Scientist: The target is a PemK/MazF family toxin from Ekhidna sp.: MKSIMALKRNKFDLWLANLGVKAGTEMGKVRPVVIVQSDILNALNSTIVCPISSSPWEMTHLQIQLEEGESGLLHDSVIFIDQLRALDNDKLIRKLGTLSMEKQSQLNQKLKQILDLT

The starting minibinder is: MSFASQFRDLKSEGADDAEIAEAVHTMLIGYDTMDADDLEAGIQEALDFLREKMPGKVETIREAEELLEAVRASQ

Predicted complex (target, then binder):
């Protein structure tokens, strides 16, 4: 029997998520996301994520490239760091995988850069 | 393009049952251009195919059933 309480949402995990209807410049649809919040926030009912797309209209300064087969992805894809947002946890559908250590480091560096943190 | 459309294309091109099962599994994890309604319909269509033609794919069917439930709950 699969335990519902065993579904853990850790930083750097990739999940399939329902982002809903596109609103202005925000990405919508069902797509992969990567969790970017600290694990200490896992008791909350929401999760902070960055969306991922296999059909990028790229601004490479704000993006991290992922290759087909990486972290549970089927296609070359891009993390859109400038599109970070909070999602209700019921919008997270299933876990796909976890970022490599190299991509975790890149993601942290990019987040610091776009949020002007030291 | 929807899951349902891709699935119908494979059948119309004469893919055998093993190729369709693999494509269904691939579509269940490769989905970043779909609305939730399209994904739900595609999973249901894939489940109907698997249950009729490939009932021995027990793990794949179970995963698709769980995914369908999760997609419905996310709406």
């Amino acid at each position: 029997m699969k335990s519902i309480m065993a579904l853990k949402r850790n930083k750097f995990d990739l999940w399939l998520a329902n982002l809903g209807v596109k609103a202005g410049t925000e990405m919508g649809k069902v797509r992969p996301v990567v969790i970017v919040q600290s694990d200490i926030l896992n008791a909350l009912n929401s999760t902070i994520v960055c969306p991922i797309s296999s059909s990028p209209w790229e601004m490479t300064h704000l993006q991290i490239q992922l290759e087909e087969g990486e972290s549970g992805l089927l296609h070359d894809s891009v993390i859109f760091i400038d599109q970070l947002r909070a999602l209700d946890n019921d919008k997270l559908i299933r876990k796909l995988g976890t970022l490599s250590m190299e991509k975790q480091s890149q993601l942290n560096q990019k987040l610091k850069q776009i949020l002007d943190l030291t | 393009m929807s899951f349902a459309s891709q699935f119908r294309d494979l059948k119309s091109e004469g893919a055998d049952d093993a190729e369709i099962a693999e494509a269904v599994h691939t579509m269940l994890i490769g989905y970043d251009t779909m609305d939730a309604d399209d994904l739900e319909a595609g999973i249901q269509e894939a489940l109907d195919f698997l249950r009729e033609k490939m009932p021995g794919k027990v793990e794949t069917i179970r995963e698709a059933e769980e995914l369908l439930e999760a997609v419905r709950a996310s709406q």

Where do they meet?

Colleague: Mostly along the target's strands and loops. Binder Tyr31 rests against target Leu16 and Pro32, and binder Met34 pairs its backbone with target Val30. The binder's fourth helix lies over target Ile93 and Arg94. Structures and binding effects alike are predictions from modelled interfaces, with nothing measured.

Scientist: With that binder as the template, what about tyrosine 31 to arginine, aspartate 32 to glutamate and leucine 67 to glycine?

Colleague: The candidate underperforms in silico, with no reliable placement. It gives up the aromatic ring, lengthens the side chain hydrogen-bonded to target Ser54, and removes the leucine against target Arg94. Any could matter.

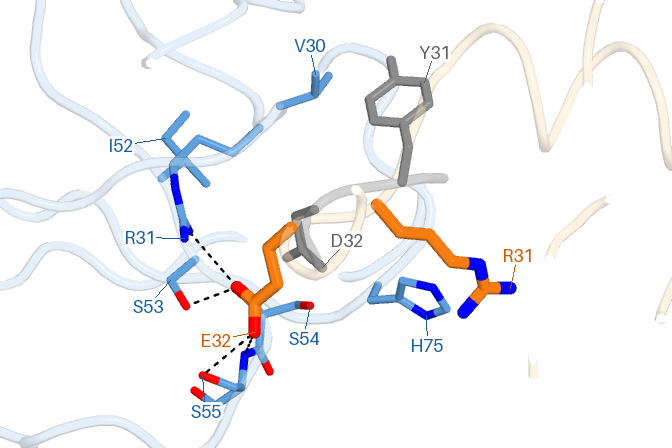
Positions 31 and 32 near target Val30 and Ser54, with old side chains gray, new ones orange and the target blue. In every panel, a dashed line is a polar contact in that particular model; the text goes by what most predictions agree on, which may be fewer bonds.

Scientist: Alanine 36 to serine, glutamate 63 to glutamine and valine 71 to histidine?

Colleague: The predicted effect is strongly negative, and the pose is uncertain. Only Val71 has a firm contact, with target Ile93, which may suit a polar ring poorly.

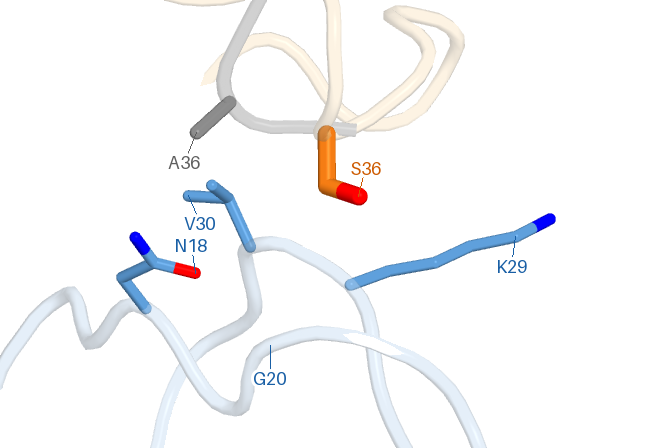
Alanine 36 to serine, overlaid near target Asn18 and Val30.

Scientist: Alanine 36 to asparagine, glutamate 63 to tyrosine and glutamate 66 to aspartate?

Colleague: Binding is much less likely, by the model, which cannot place it confidently. Ala36 only grazes target Asn18 and Val30, and neither glutamate grips anything, so the contacts offer little explanation.

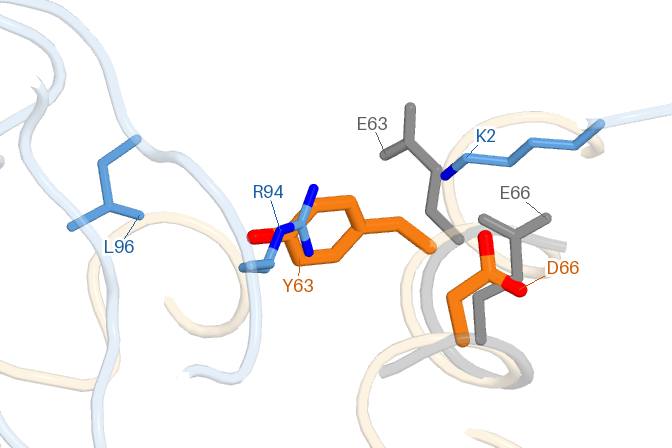
Tyr63 and Asp66, overlaid near target Lys2 and Arg94.

Scientist: Threonine 33 to valine, alanine 36 to leucine and glutamate 63 to glutamine?

Colleague: This underperforms in silico, without a dependable pose. None of the original residues makes firm contact, though leucine might crowd the space beside target Val30.

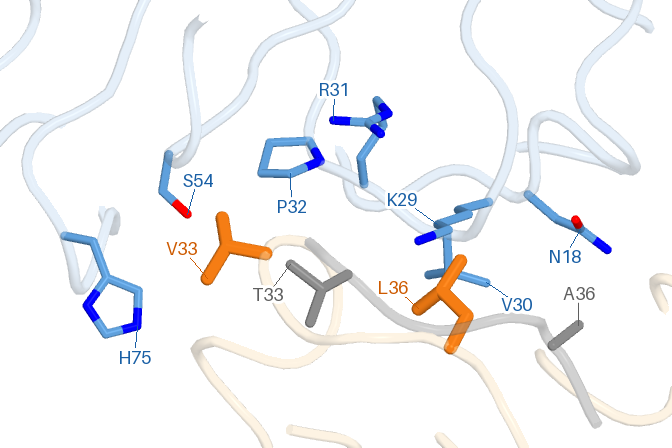
Val33 and Leu36, overlaid near target Lys29 and Val30.

Scientist: Aspartate 32 to serine, methionine 34 to arginine and alanine 36 to leucine?

Colleague: They are predicted to destabilize the complex greatly, leaving its geometry unclear. Asp32's bonds to target Ser54 are at risk, and arginine may be repelled by target Lys29 and Arg31.

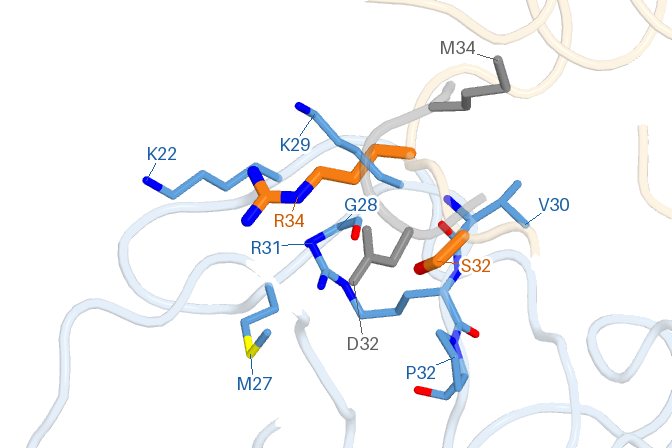
Ser32 and Arg34, overlaid near target Lys29, Val30 and Arg31.

Scientist: Alanine 36 to valine, alanine 70 to leucine and serine 74 to lysine?

Colleague: The predicted effect is heavily negative, with no convincing arrangement. Ala70 and Ser74 sit against target Ile93, and Ser74 hydrogen-bonds to target Asn18 and Lys91. Larger residues may not fit.

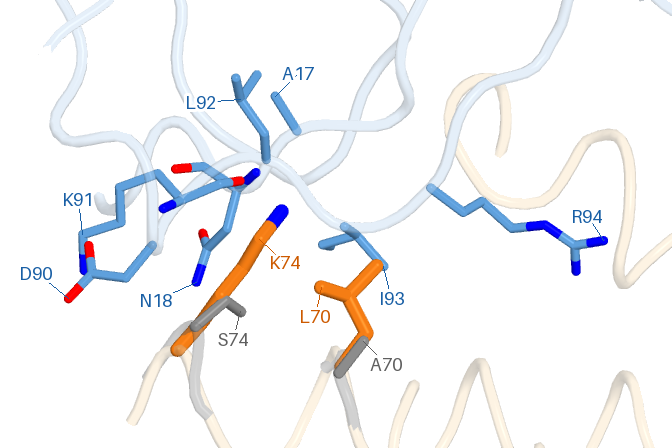
Leu70 and Lys74, overlaid near target Asn18, Lys91 and Ile93.

Scientist: Threonine 26 to alanine, methionine 34 to arginine and valine 71 to histidine?

Colleague: It underperforms badly in silico and finds no settled pose. Alanine trims the side chain touching target Leu74, and the other mutations put charge or polarity near target Val30 and Ile93.

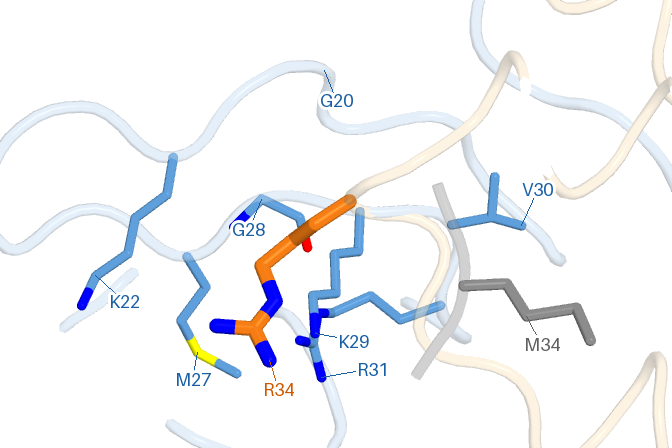
Methionine 34 to arginine, overlaid near target Lys29 and Val30.

Scientist: Tyrosine 31 to tryptophan, methionine 34 to phenylalanine, leucine 67 to isoleucine and glutamine 75 to serine?

Colleague: By the model, this is far less likely to bind, and its placement is doubtful. Two bulkier rings may overfill the loop's footprint on target Leu16, Val30 and Pro32.

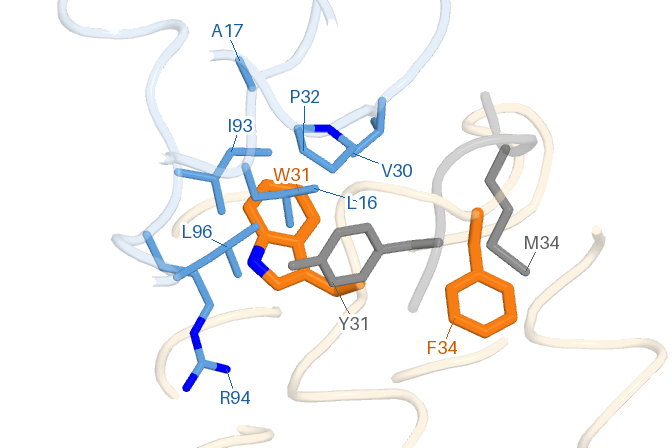
Trp31 and Phe34, overlaid near target Leu16, Val30 and Pro32.

Scientist: Tyrosine 31 to leucine, aspartate 32 to leucine, alanine 36 to glutamate and leucine 67 to glutamine?

Colleague: The predicted effect is sharply negative, with the pose unresolved. Leucines supply neither Tyr31's flat ring nor Asp32's hydrogen-bonding side chain.

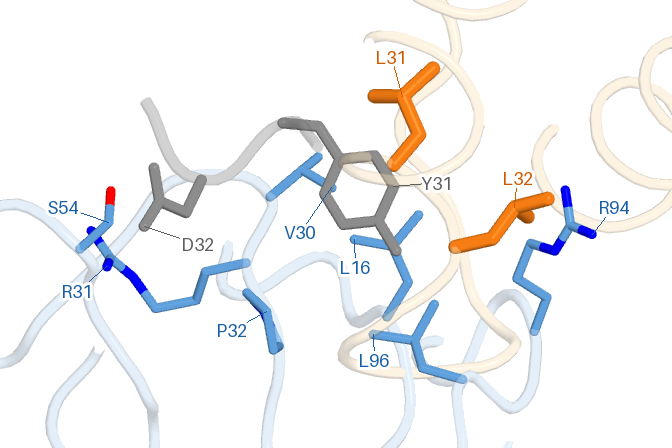
Leu31 and Leu32, overlaid near target Leu16, Pro32 and Ser54.

Scientist: Threonine 33 to isoleucine, methionine 34 to valine and valine 58 to threonine?

Colleague: This greatly outperforms in silico and becomes the template. Where Thr33 barely reaches the target, Ile33 nestles against its Lys29, Arg31, Pro32 and Ser53. Val34 keeps the backbone pairing, and Thr58 makes no steady contact. Binder Gly30 gains a backbone hydrogen bond to target Arg94, and binder Tyr31 reaches target Leu73. Branched side chains favor extended backbones and may brace this loop, but no mutation is isolated.

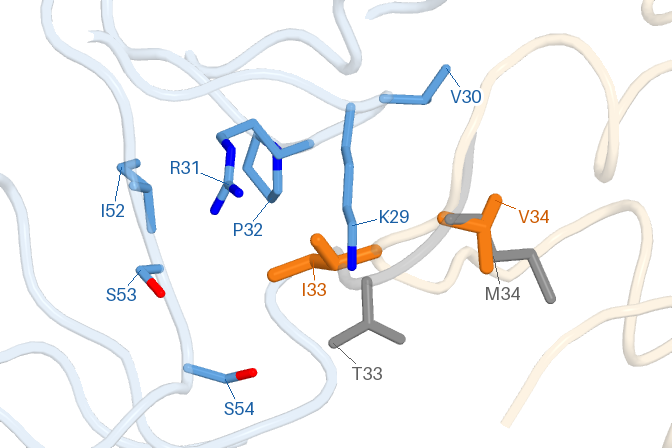
Ile33 and Val34 beside target Lys29, Val30, Arg31 and Pro32.

Scientist: Alanine 4 to leucine, lysine 11 to arginine, alanine 41 to lysine and methionine 54 to alanine?

Colleague: They are predicted to stabilize the complex, and all four enter the template. None touches the target steadily, before or after, so contacts don't explain the gain.

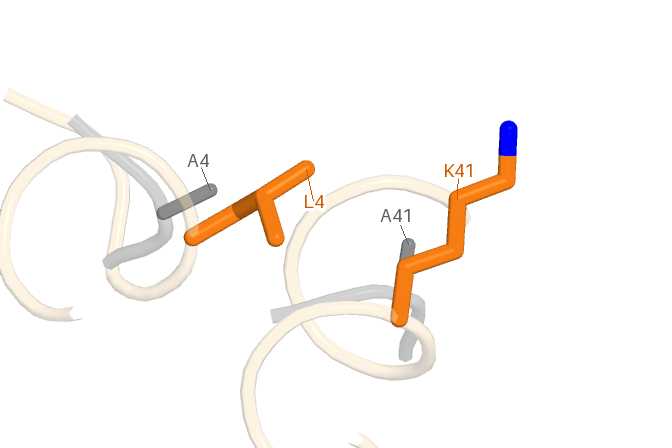
Leu4 and Lys41, with no target residue nearby.

Scientist: Leucine 28 to phenylalanine, alanine 36 to serine and leucine 39 to alanine?

Colleague: Binding becomes far less likely, by the model, with no trustworthy pose. Leu39 covers target Val30, which alanine probably cannot reach. Phenylalanine might also shift the backbone at 28, which bonds to target Arg94.

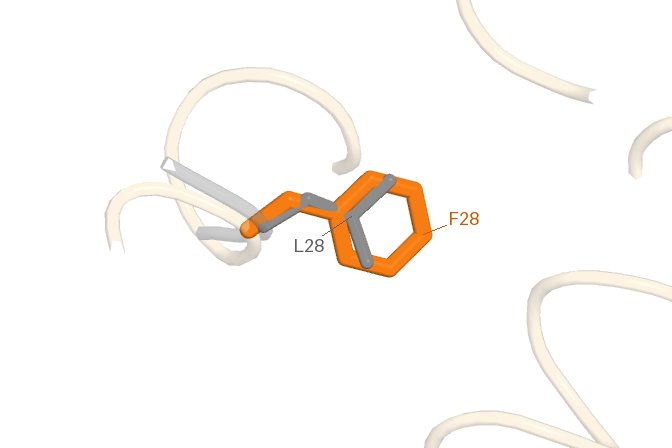
Leucine 28 to phenylalanine, overlaid with no target residue nearby.

Scientist: Aspartate 32 to tyrosine, aspartate 38 to glutamate and alanine 73 to leucine?

Colleague: The predicted effect is positive, making this the template. Asp32 no longer bonds to target Ser54 by this stage, and tyrosine likewise only brushes target Val30. Position 38 stays clear, position 73 still grazes target Asp90, and binder Ile33 favors target Pro32 over Ser53. The gain has no obvious source.

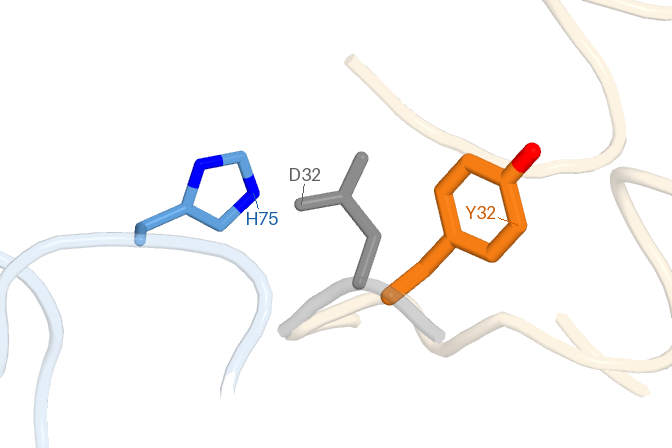
Aspartate 32 to tyrosine near target His75.

Scientist: Isoleucine 29 to glutamate, tyrosine 31 to leucine and alanine 36 to glutamate?

Colleague: It falls far short in silico, and the pose is unreliable. Tyr31 now contacts target Leu16, Pro32, Leu73, Leu74 and Leu96, and hydrogen-bonds to that Leu74's backbone. Leucine probably underfills this pocket and has no hydroxyl.

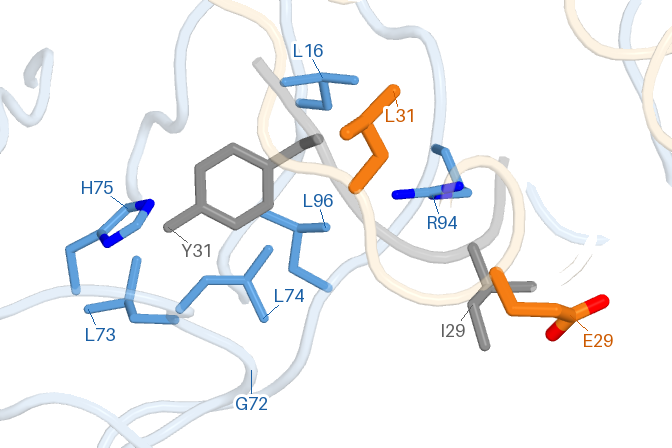
Glu29 and Leu31, overlaid near target Leu16, Leu74 and Arg94.

Scientist: Leucine 28 to glutamate, tyrosine 32 to phenylalanine and leucine 67 to lysine?

Colleague: Major destabilization is predicted, with no clear docking. Tyr32 and Leu67 hardly touch the target, and Leu28 bonds through its backbone. Replacing two leucines with charges may disturb the binder's own packing.

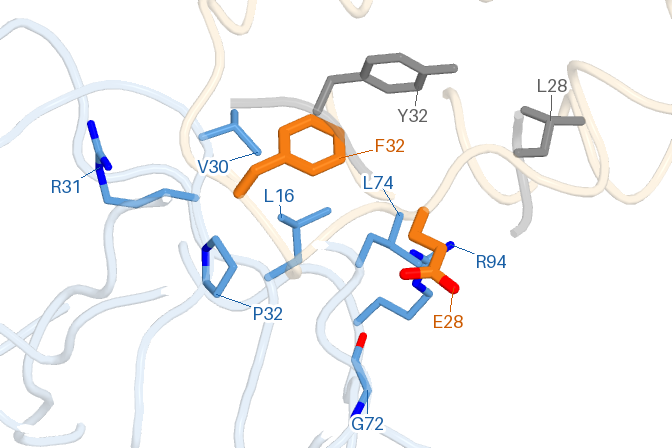
Glu28 and Phe32, overlaid near target Val30 and Arg94.

Scientist: Leucine 28 to alanine, leucine 67 to valine and serine 74 to aspartate?

Colleague: This is much less likely to bind, by the model, and lacks a credible pose. Both leucines shrink, and aspartate may fit poorly where serine tucks among target Asn18, Lys91 and Ile93.

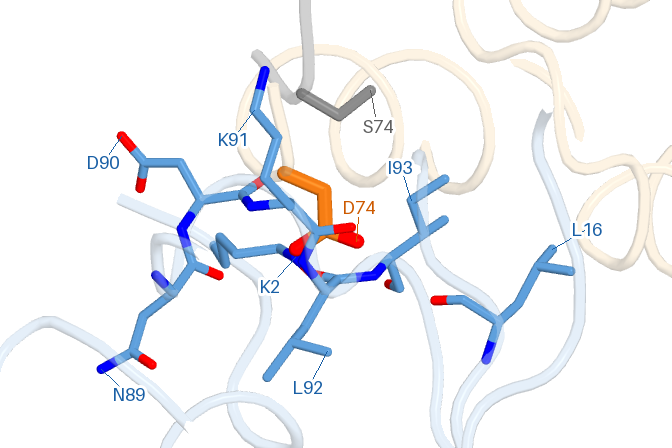
Serine 74 to aspartate, overlaid near target Asp90, Lys91 and Ile93.

Scientist: Tyrosine 32 to aspartate, isoleucine 33 to valine, glutamate 63 to glutamine and leucine 73 to alanine?

Colleague: The predicted effect is about neutral, so the template stays. Val33 keeps target Lys29 and Arg31 but loses Pro32. Binder Leu28 loses its bond to target Arg94, while binder Phe3 gains contact with target Leu74. Since Val33 and Gln63 are tolerated here, Leu36 looks suspect in their earlier combination, although the template differs.

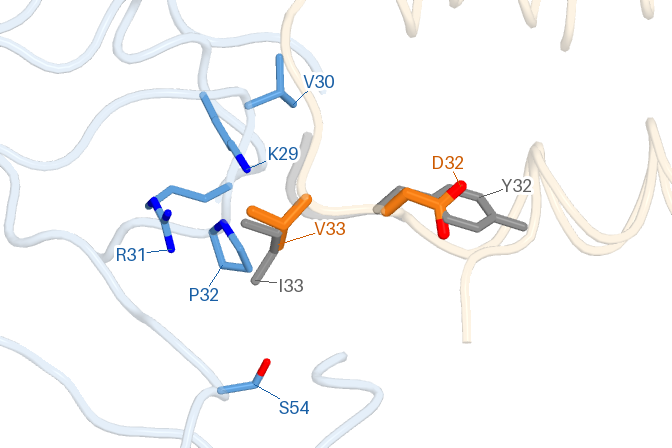
Asp32 and Val33 near target Lys29, Arg31 and Pro32.

Scientist: Which design is best overall?

Colleague: The one retaining Leu4, Arg11, Tyr32, Ile33, Val34, Glu38, Lys41, Ala54, Thr58 and Leu73. It far outperforms the start in silico, with a confidently modelled interface: MSFLSQFRDLRSEGADDAEIAEAVHTMLIGYYIVDADELEKGIQEALDFLREKAPGKTETIREAEELLEAVRLSQ

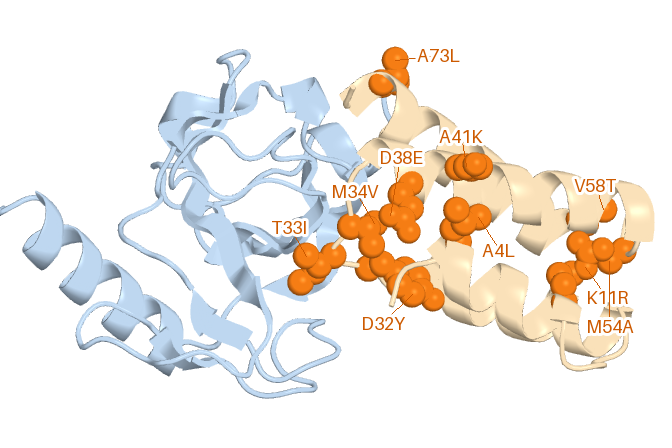
The final complex, with the target pale blue, the binder pale orange and mutated side chains as orange spheres.

Scientist: What does this target want from a binder?

Colleague: The predictions favor tyrosine at binder position 31, filling the hydrophobic pocket, and branched nonpolar residues at 33 and 34, along target Lys29 to Pro32. The binder's backbone should meet target Arg94 at 28 to 30, and target Val30 at 34. Binder Leu39 covers that valine, Ala70 and Val71 cover target Ile93, and a small Ser74 supplies hydrogen bonds. Position 32 accepts tyrosine or aspartate.

The predictions disfavor replacing the binder's Tyr31, Leu28 or Leu67, enlarging its Ala36 or Ser74, and putting arginine at 34 or histidine at 71. Those mutations always come with others, so individual blame remains an inference.